User: How does a nanobody grip a surface where hydrophobic strand residues lie among loops full of polar and charged groups? My target is a PAAR domain-containing protein.

Target sequence: MSRKFILKGDTTDHGGVVLDGIANSSFDGRELAYLGAPVFCAACKTQGVIVSDGGERTMTVMGKVVALEHDLCQCLCTPQPKLIPSQGTGTISR

Starting nanobody: QVQLQESGGGLVQAGGSLRLSCTTSGFISNLLTMSWFRQAPGEEREFVGAIALLNGRTDYADSVKGRFTISRDNAKNTFYLQMNSLKTEDTAVYYCAAVLENPRNRLTVDEYWGQGTQVTVSS

Computed backbone of the complex, before any changes:
Amino acid sequence: MSRKFILKGDTTDHGGVVLDGIANSSFDGRELAYLGAPVFCAACKTQGVIVSDGGERTMTVMGKVVALEHDLCQCLCTPQPKLIPSQGTGTISR
Amino acid sequence: QVQLQESGGGLVQAGGSLRLSCTTSGFISNLLTMSWFRQAPGEEREFVGAIALLNGRTDYADSVKGRFTISRDNAKNTFYLQMNSLKTEDTAVYYCAAVLENPRNRLTVDEYWGQGTQVTVSS
Repeated sequence: MSRKFILKGDTTDHGGVVLDGIANSSFDGRELAYLGAPVFCAACKTQGVIVSDGGERTMTVMGKVVALEHDLCQCLCTPQPKLIPSQGTGTISR
Repeated sequence: QVQLQESGGGLVQAGGSLRLSCTTSGFISNLLTMSWFRQAPGEEREFVGAIALLNGRTDYADSVKGRFTISRDNAKNTFYLQMNSLKTEDTAVYYCAAVLENPRNRLTVDEYWGQGTQVTVSS
């Protein structure tokens, strides 16, 4: 099963937005997001961080683990919002 | 100093439709998302939906999914909330909220709110 990369500026399913990416990384002109990156969550009005959905991880860039489709925003929402990719071609298998 | 004005609220019968507008004071180059919230008397403000400016993706609260649609008109600096199949439970003051990248710290945001527009759904 392939999972799409999350990029800086991508959203959550609760109106959140990813605020940071990996310096000098790029896909479609935007930086790759990573586990621990800040996310503003509009629904609960807090700044959270990207956390893993528990899936296997095989890709790092500049020492950071690349965030993937369906990773979660750790904020005050319950359940935790899911990250939604804005692109469909950049993926990692598994 | 971003200013937002909501309009289009009013009285509508259950099952009807209403279109709200949120007009910004001008073009906003660092806008990340535009969101809609609502608040009924005595309740906390509830997220309704949002549009991401980068790619146009919209997301909605479960309570309105399939009935409400967010869109934008770039030429008019205006965002819309189309509300269909309205229920009495949708009665509230509706607010738009803009989230901007903070120019001094890009890891944080600035948030601006409109004044609200009343929507009343009668049975």

Model: It has to cover nonpolar side chains without stranding polar groups away from water. All structures and outcomes here are model predictions, not experimental results. Numbering is sequential along each chain, not by an antibody scheme. Each round changes the incumbent, the best design so far.

User: Do Leu32Asp and Leu54Arg together make the nanobody a better binder?

Model: No, it is predicted to be far poorer, so the start remains the incumbent. Leu32 in CDR1 rests on target Val17, and Leu54 in CDR2 on target Arg30. The variant has no reliable pose. A carboxylate beside valine and an arginine beside arginine could each be costly.

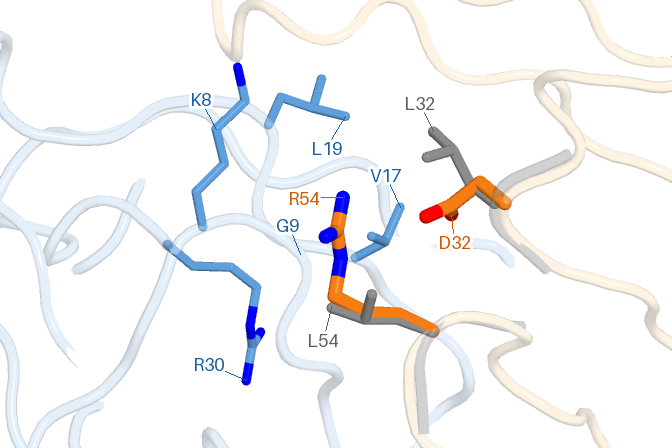
Leu32Asp and Leu54Arg are laid onto the earlier pose near target Val17 and Arg30, with old side chains gray, new ones orange and target residues blue. Dashes in these pictures mark polar contacts in a single prediction; a bond that most other predictions lack is treated as absent in the text.

User: How does Leu32Trp rank against the incumbent?

Model: Above it in predicted binding, and the change is kept. Where leucine meets only target Val17, tryptophan also reaches Lys8, Gly9 and Leu19. Its broad ring probably buries more of this largely nonpolar patch.

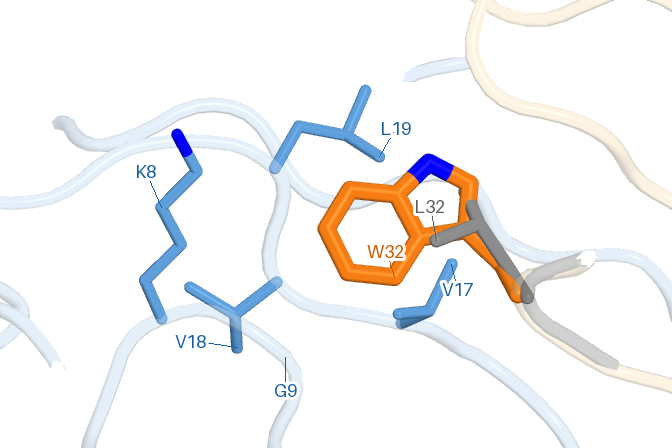
Leu32Trp is shown with target Lys8, Gly9, Val17 and Leu19.

User: Is Arg104Glu an improvement?

Model: No, modelled binding is about the same, and Arg104 stays. Neither side chain at this CDR3 position keeps a steady hold on the target, which may explain why reversing the charge matters little. Binder Phe37 loses contact with target Ala43 at no evident cost.

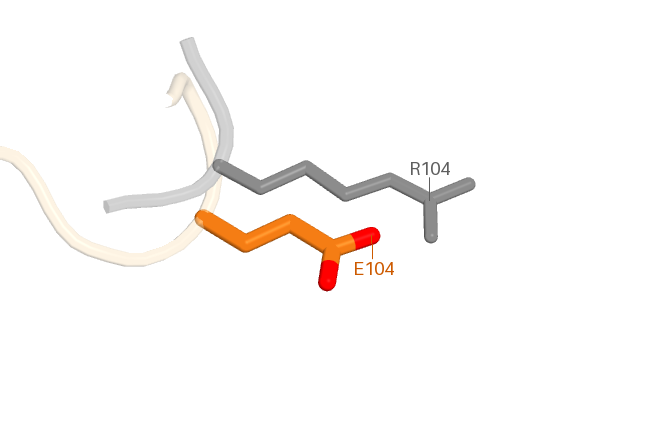
Arg104Glu is shown with no target residue close enough to draw.

User: Does Asp59Leu with Glu111Trp outperform the incumbent?

Model: It underperforms badly in the prediction and is dropped. Asp59 in CDR2 lies against target Asp13, and Glu111 in CDR3 against target Phe40, but the variant cannot be placed with confidence. Leucine may suit the polar loop poorly, or tryptophan may be too bulky.

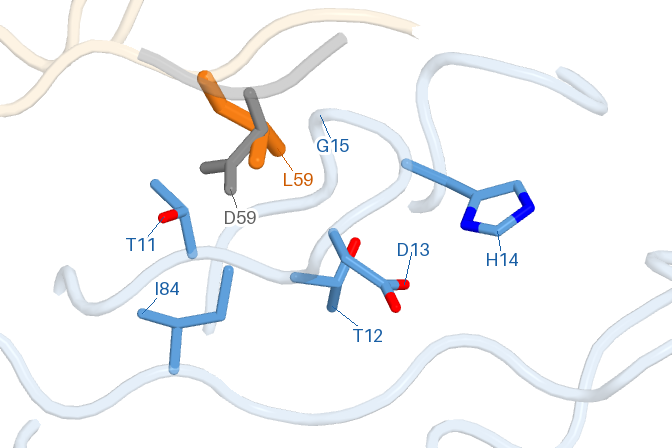
Asp59Leu is shown beside target Asp13, His14 and Gly15.

User: Do Arg57Trp and Val109Tyr improve recognition of the target?

Model: No, predicted recognition worsens sharply, and neither is kept. Arg57 in CDR2 leans on target Ile84, while Val109 in CDR3 sits against target Leu19 and Phe40. No dependable pose emerges with the new rings, and either could be hard to accommodate.

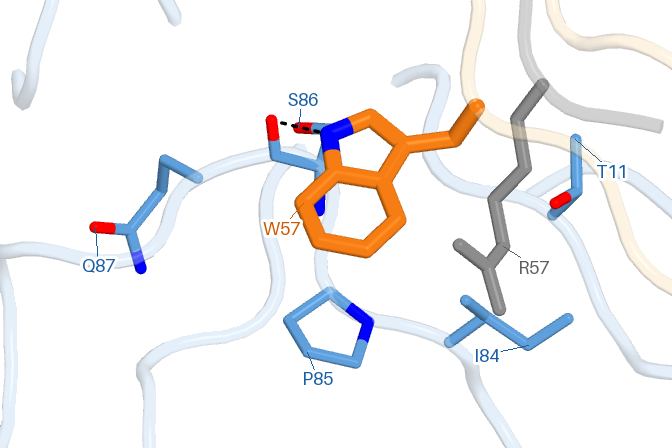
Arg57Trp is shown near target Thr11, Ile84 and Ser86.

User: Is Val109Phe alone an upgrade or a downgrade?

Model: A large predicted downgrade, so valine stays. Its fit against target Leu19 and Phe40 gives way to an uncertain pose. Since phenylalanine is also hydrophobic, size or shape is the likely problem, and that could apply to tyrosine too.

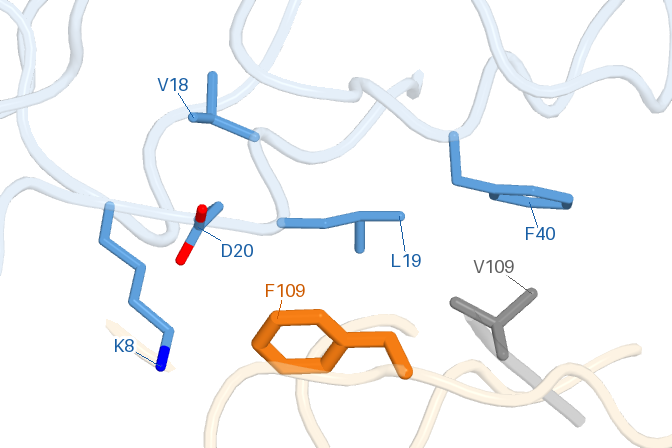
Val109Phe is shown with target Leu19 and Phe40.

User: Is the Thr33Leu version a better binder?

Model: Yes, it is predicted to be better, and Leu33 joins Trp32 in the incumbent. Threonine in CDR1 only grazes target Gly15 and Val17, whereas leucine settles on Val17, plausibly a better nonpolar match. Binder Arg57 also gains a hydrogen bond to target Thr11, although framework Phe37 loses target Ala42 and Ala43, and framework Phe47 loses target His14.

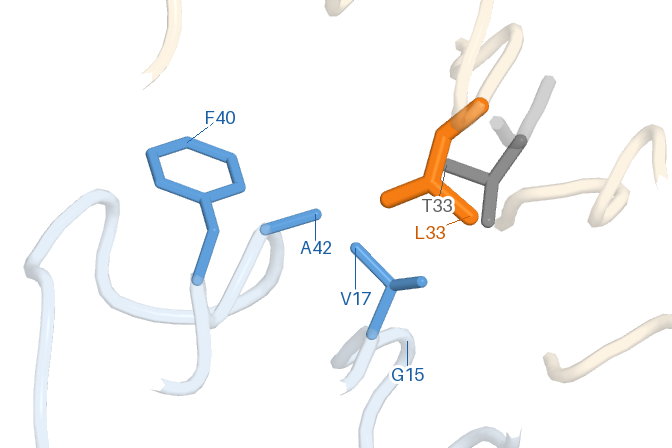
Thr33Leu is shown with target Gly15, Val17, Phe40 and Ala42.

User: Where does Ala50Tyr with Arg106Met rank?

Model: Below the incumbent in computed binding, so both are discarded. Ala50 in CDR2 skims target Gly15. Tyrosine presses on Thr11 and Gly15 and hydrogen-bonds to Thr11 and the Thr12 backbone, but binder Arg57 loses its own bond to Thr11, perhaps a poor trade. Position 106 in CDR3 brushes target Leu19 either way, and its share of the loss is unknown.

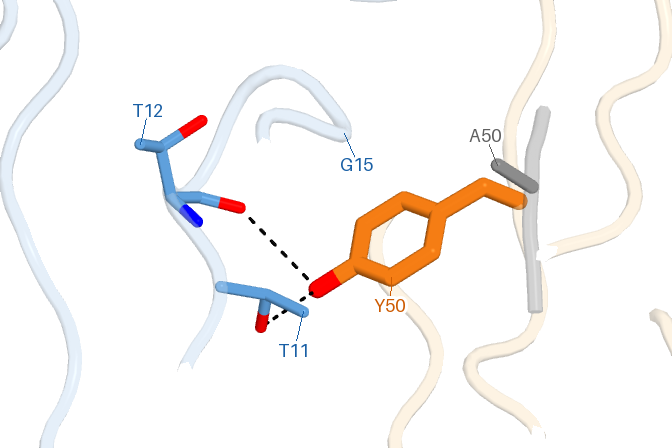
Ala50Tyr is shown with target Thr11, Thr12 and Gly15.

User: Do Leu33Val and Ala50Leu represent an improvement?

Model: No, a severe predicted regression with no trustworthy pose, and the incumbent stands. The shorter valine may lose leucine's reach to target Val17, while leucine at 50 may crowd target Gly15, which alanine only skims.

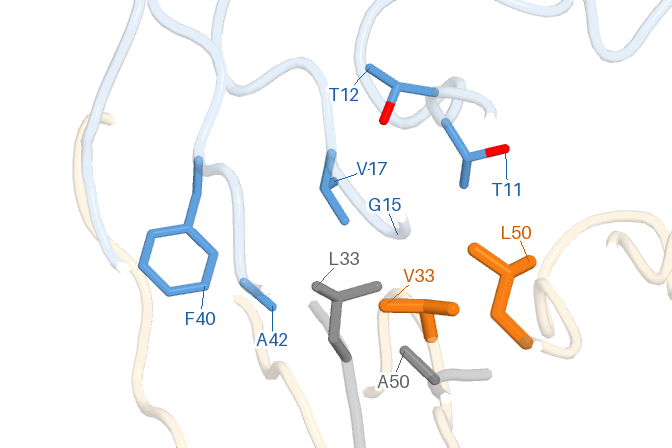
Leu33Val and Ala50Leu are shown near target Thr11, Gly15 and Val17.

User: Does the reversion Trp32Leu outperform the incumbent?

Model: No, it is predicted to underperform, so tryptophan remains. Leucine keeps target Val17 but gives up Lys8, Gly9 and Leu19. Binder Phe47 gains target His14 and Gly15, and binder Asn55 gains target Ser86, apparently without making up the difference.

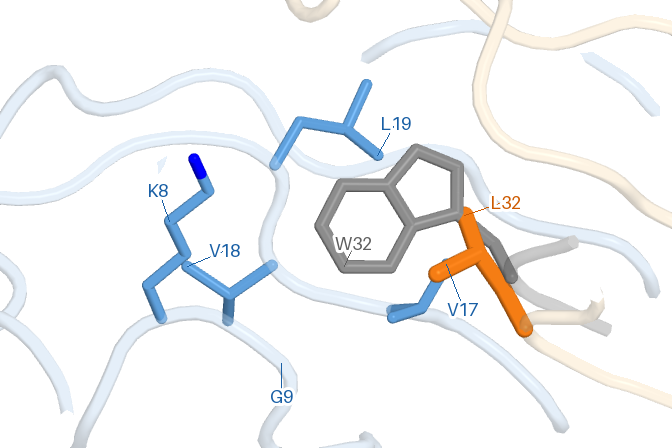
Trp32Leu is shown with target Lys8, Gly9, Val17 and Leu19.

User: Does Asp59Ser confer improved recognition?

Model: No, modelled recognition is essentially unaffected, and Asp59 stays. Aspartate lies along target Asp13, His14 and Gly15. Serine instead hydrogen-bonds to the Gly15 backbone, while binder Arg57 loses its bond to target Thr11. A small polar group seems sufficient here, even without charge.

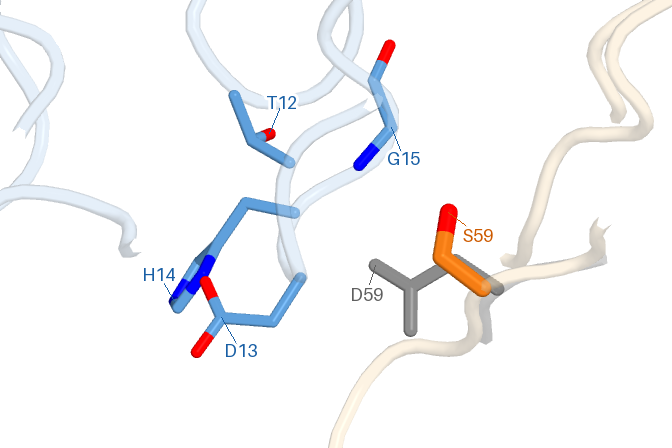
Asp59Ser is shown beside target Asp13, His14 and Gly15.

User: Is Ala52Phe with Asn55Ser an upgrade or a downgrade?

Model: Neither; this CDR2 pair is a predicted sideways move and is not adopted. Ala52 hardly reaches target Thr11, whereas phenylalanine covers Thr11, Gly15, Gly16 and Val17. Position 55 trades a faint touch on target Ser86 for one on Thr11, and binder Leu33 gains target Ala42. The contacts do not explain why the added packing brings no gain.

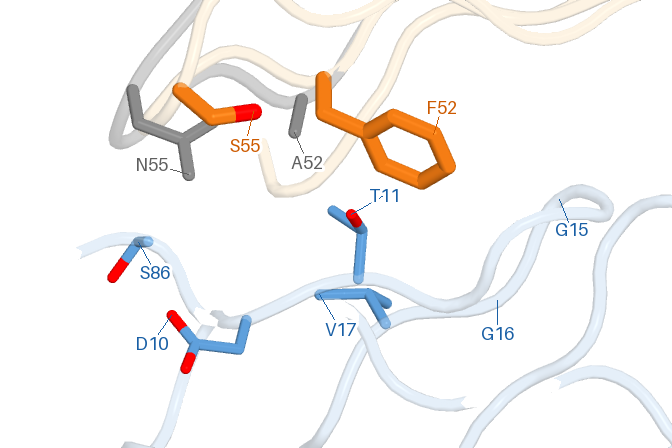
Ala52Phe and Asn55Ser are shown with target Thr11, Gly15, Gly16, Val17 and Ser86.

User: Does Ala50His make a better binder?

Model: No, a much poorer one is predicted, so alanine stays. In place of alanine's light touch on target Gly15, histidine contacts and hydrogen-bonds to Thr11. Binder Trp32 loses target Lys8, and framework Phe37 and Phe47 shift partners. Every larger residue tried at 50 appears in a losing variant, suggesting that bulk here disturbs the wider fit.

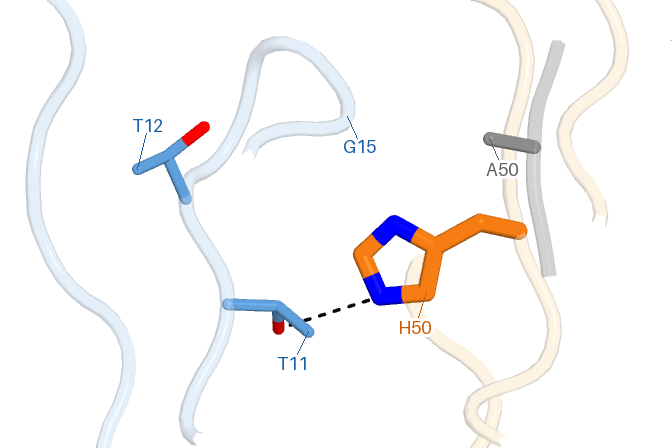
Ala50His is shown with target Thr11, Thr12 and Gly15.

User: How should Arg57Phe be ranked?

Model: Far below the incumbent in the prediction, with no credible pose, so it is dropped. Arginine rests on target Ile84 and hydrogen-bonds to Thr11. Phenylalanine cannot donate that bond and, like the earlier tryptophan, lacks the flexible reach this spot seems to need.

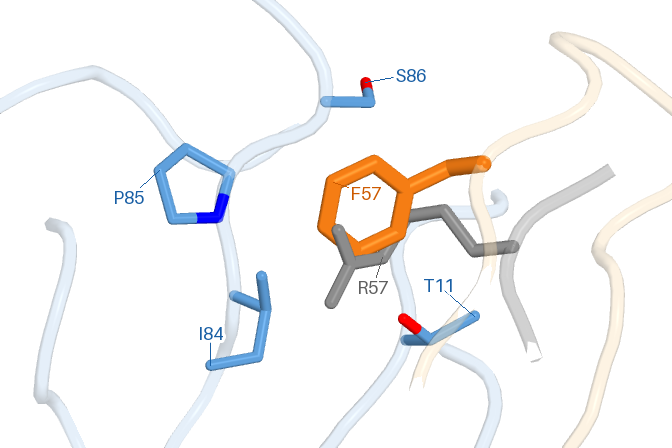
Arg57Phe is shown near target Thr11 and Ile84.

User: Does Thr108Ile improve binding?

Model: No, expected binding is neither better nor worse, and Thr108 remains. Both side chains at this CDR3 position merely brush target Leu19 and Gln47, so the extra hydrophobic surface probably goes unused.

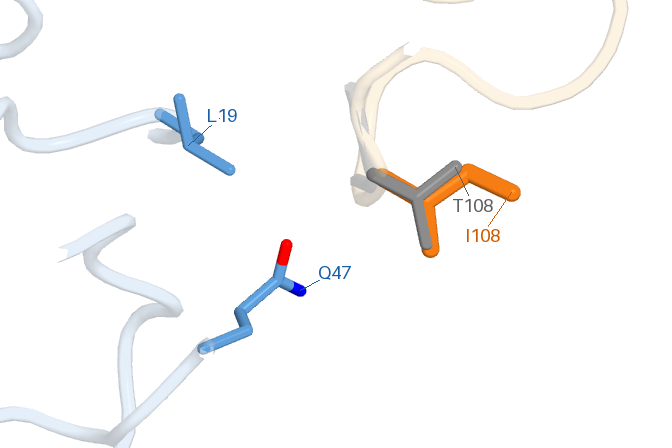
Thr108Ile is shown with target Leu19 and Gln47.

User: Is it fair to say that Leu33Asp with Leu54Arg outperforms the incumbent?

Model: No, it is predicted to underperform heavily, and both leucines stay. Leu33 contacts target Val17, and Leu54 meets target Gly9 and Arg30; the variant has no settled pose. Burying an acid or bringing positive charges together could be responsible, but Leu54Arg is not isolated here or in the first round.

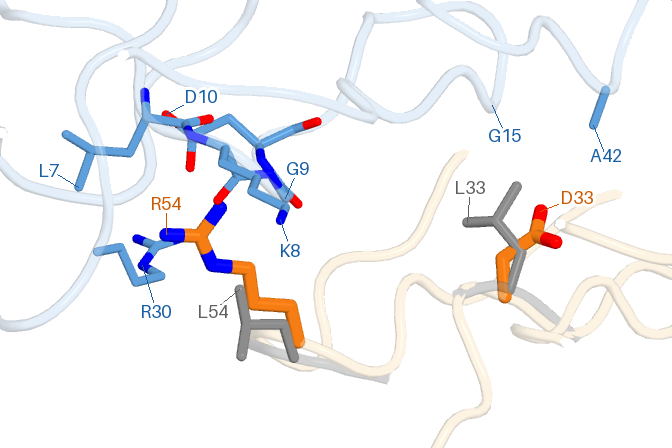
Leu33Asp and Leu54Arg are laid onto the earlier pose near target Gly9, Gly15, Arg30 and Ala42.

User: Do Val99Ile and Glu111Met improve recognition?

Model: Yes, predicted recognition improves, and both CDR3 changes enter the incumbent. Isoleucine keeps valine's contact with target Phe40. Glu111 touches Phe40 and forms a salt bridge with target Lys45, whereas methionine lies against that lysine. Binder Arg45 also gains a backbone hydrogen bond with target Lys45. Nonpolar packing may outweigh the lost salt bridge, but neither change can be credited alone.

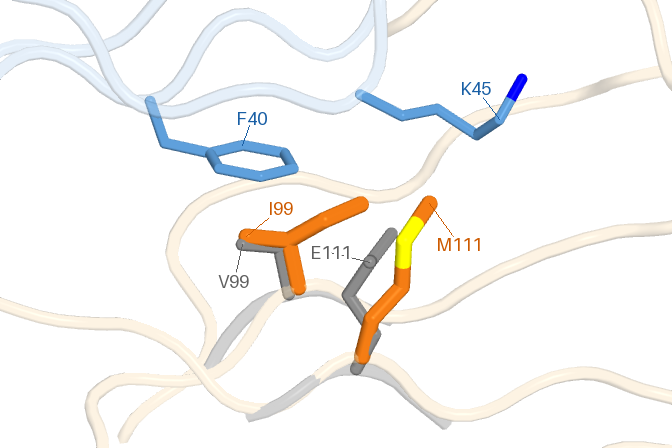
Glu111Met and Val99Ile are shown with target Phe40 and Lys45.

User: Is Trp32Gln an upgrade or a downgrade?

Model: A predicted downgrade, so Trp32 is retained. The ring now spans target Lys8, Val17 and Leu19, while glutamine scarcely reaches Val17. Binder Phe37 gains target Ala42 and binder Met111 gains target Phe40, but as with leucine, losing the broad ring seems to matter more.

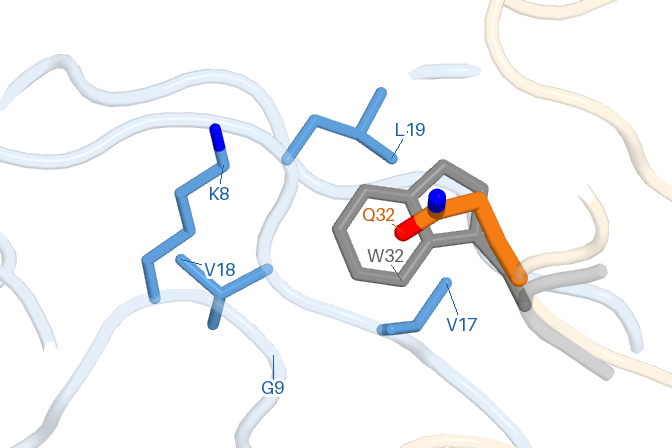
Trp32Gln is shown with target Lys8, Val17 and Leu19.

User: Is the Asn55Gln version a better binder?

Model: No, the two are on par in the prediction, and Asn55 stays. Asparagine grazes target Ser86. The longer glutamine also reaches Gly9, Asp10, Thr11 and Arg30, probably too lightly to help, and binder Asp59 loses target His14.

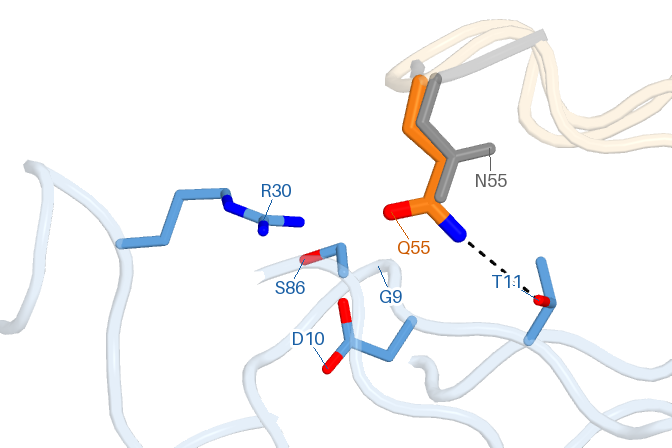
Asn55Gln is shown with target Gly9, Asp10, Thr11, Arg30 and Ser86.

User: Which design is best overall, and what does this target want from a binder?

Model: The best carries Leu32Trp, Thr33Leu, Val99Ile and Glu111Met. It is predicted to bind far better than the start, with a confidently modelled interface.

Final sequence: QVQLQESGGGLVQAGGSLRLSCTTSGFISNLWLMSWFRQAPGEEREFVGAIALLNGRTDYADSVKGRFTISRDNAKNTFYLQMNSLKTEDTAVYYCAAILENPRNRLTVDMYWGQGTQVTVSS

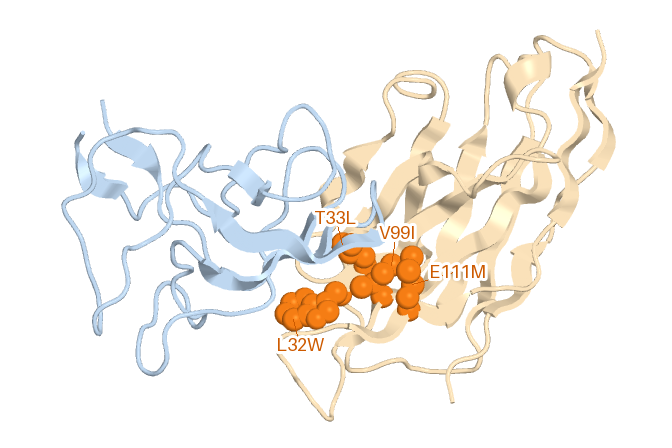
The whole final complex is shown with the target pale blue, the binder pale orange and side chains that differ from the start as orange spheres.

The predictions favor hydrophobic side chains sized to the target's strands. In CDR1, that means a broad aromatic at 32 over target Lys8, Val17 and Leu19, and leucine at 33 against Val17. In CDR3, it means a compact valine at 109 against target Leu19 and Phe40, with Ile99 and Met111 as a pair on target Phe40 and Lys45.

Toward the target's polar loop, they favor arginine at 57, bonding to target Thr11 and the Thr12 backbone, and a small polar residue at 59 near target Gly15. Binder Leu107 and framework Phe37, Arg45, Phe47 and Trp113 also line the interface, though no round varies them.

The changes tried at 52, 55, 104 and 108 offer no predicted gain. The predictions disfavor smaller residues at 32, bulk at 50 and aromatic rings at 57 or 109. Less certainly, because the changes come in pairs, they also disfavor acids at 32 or 33 and arginine at 54.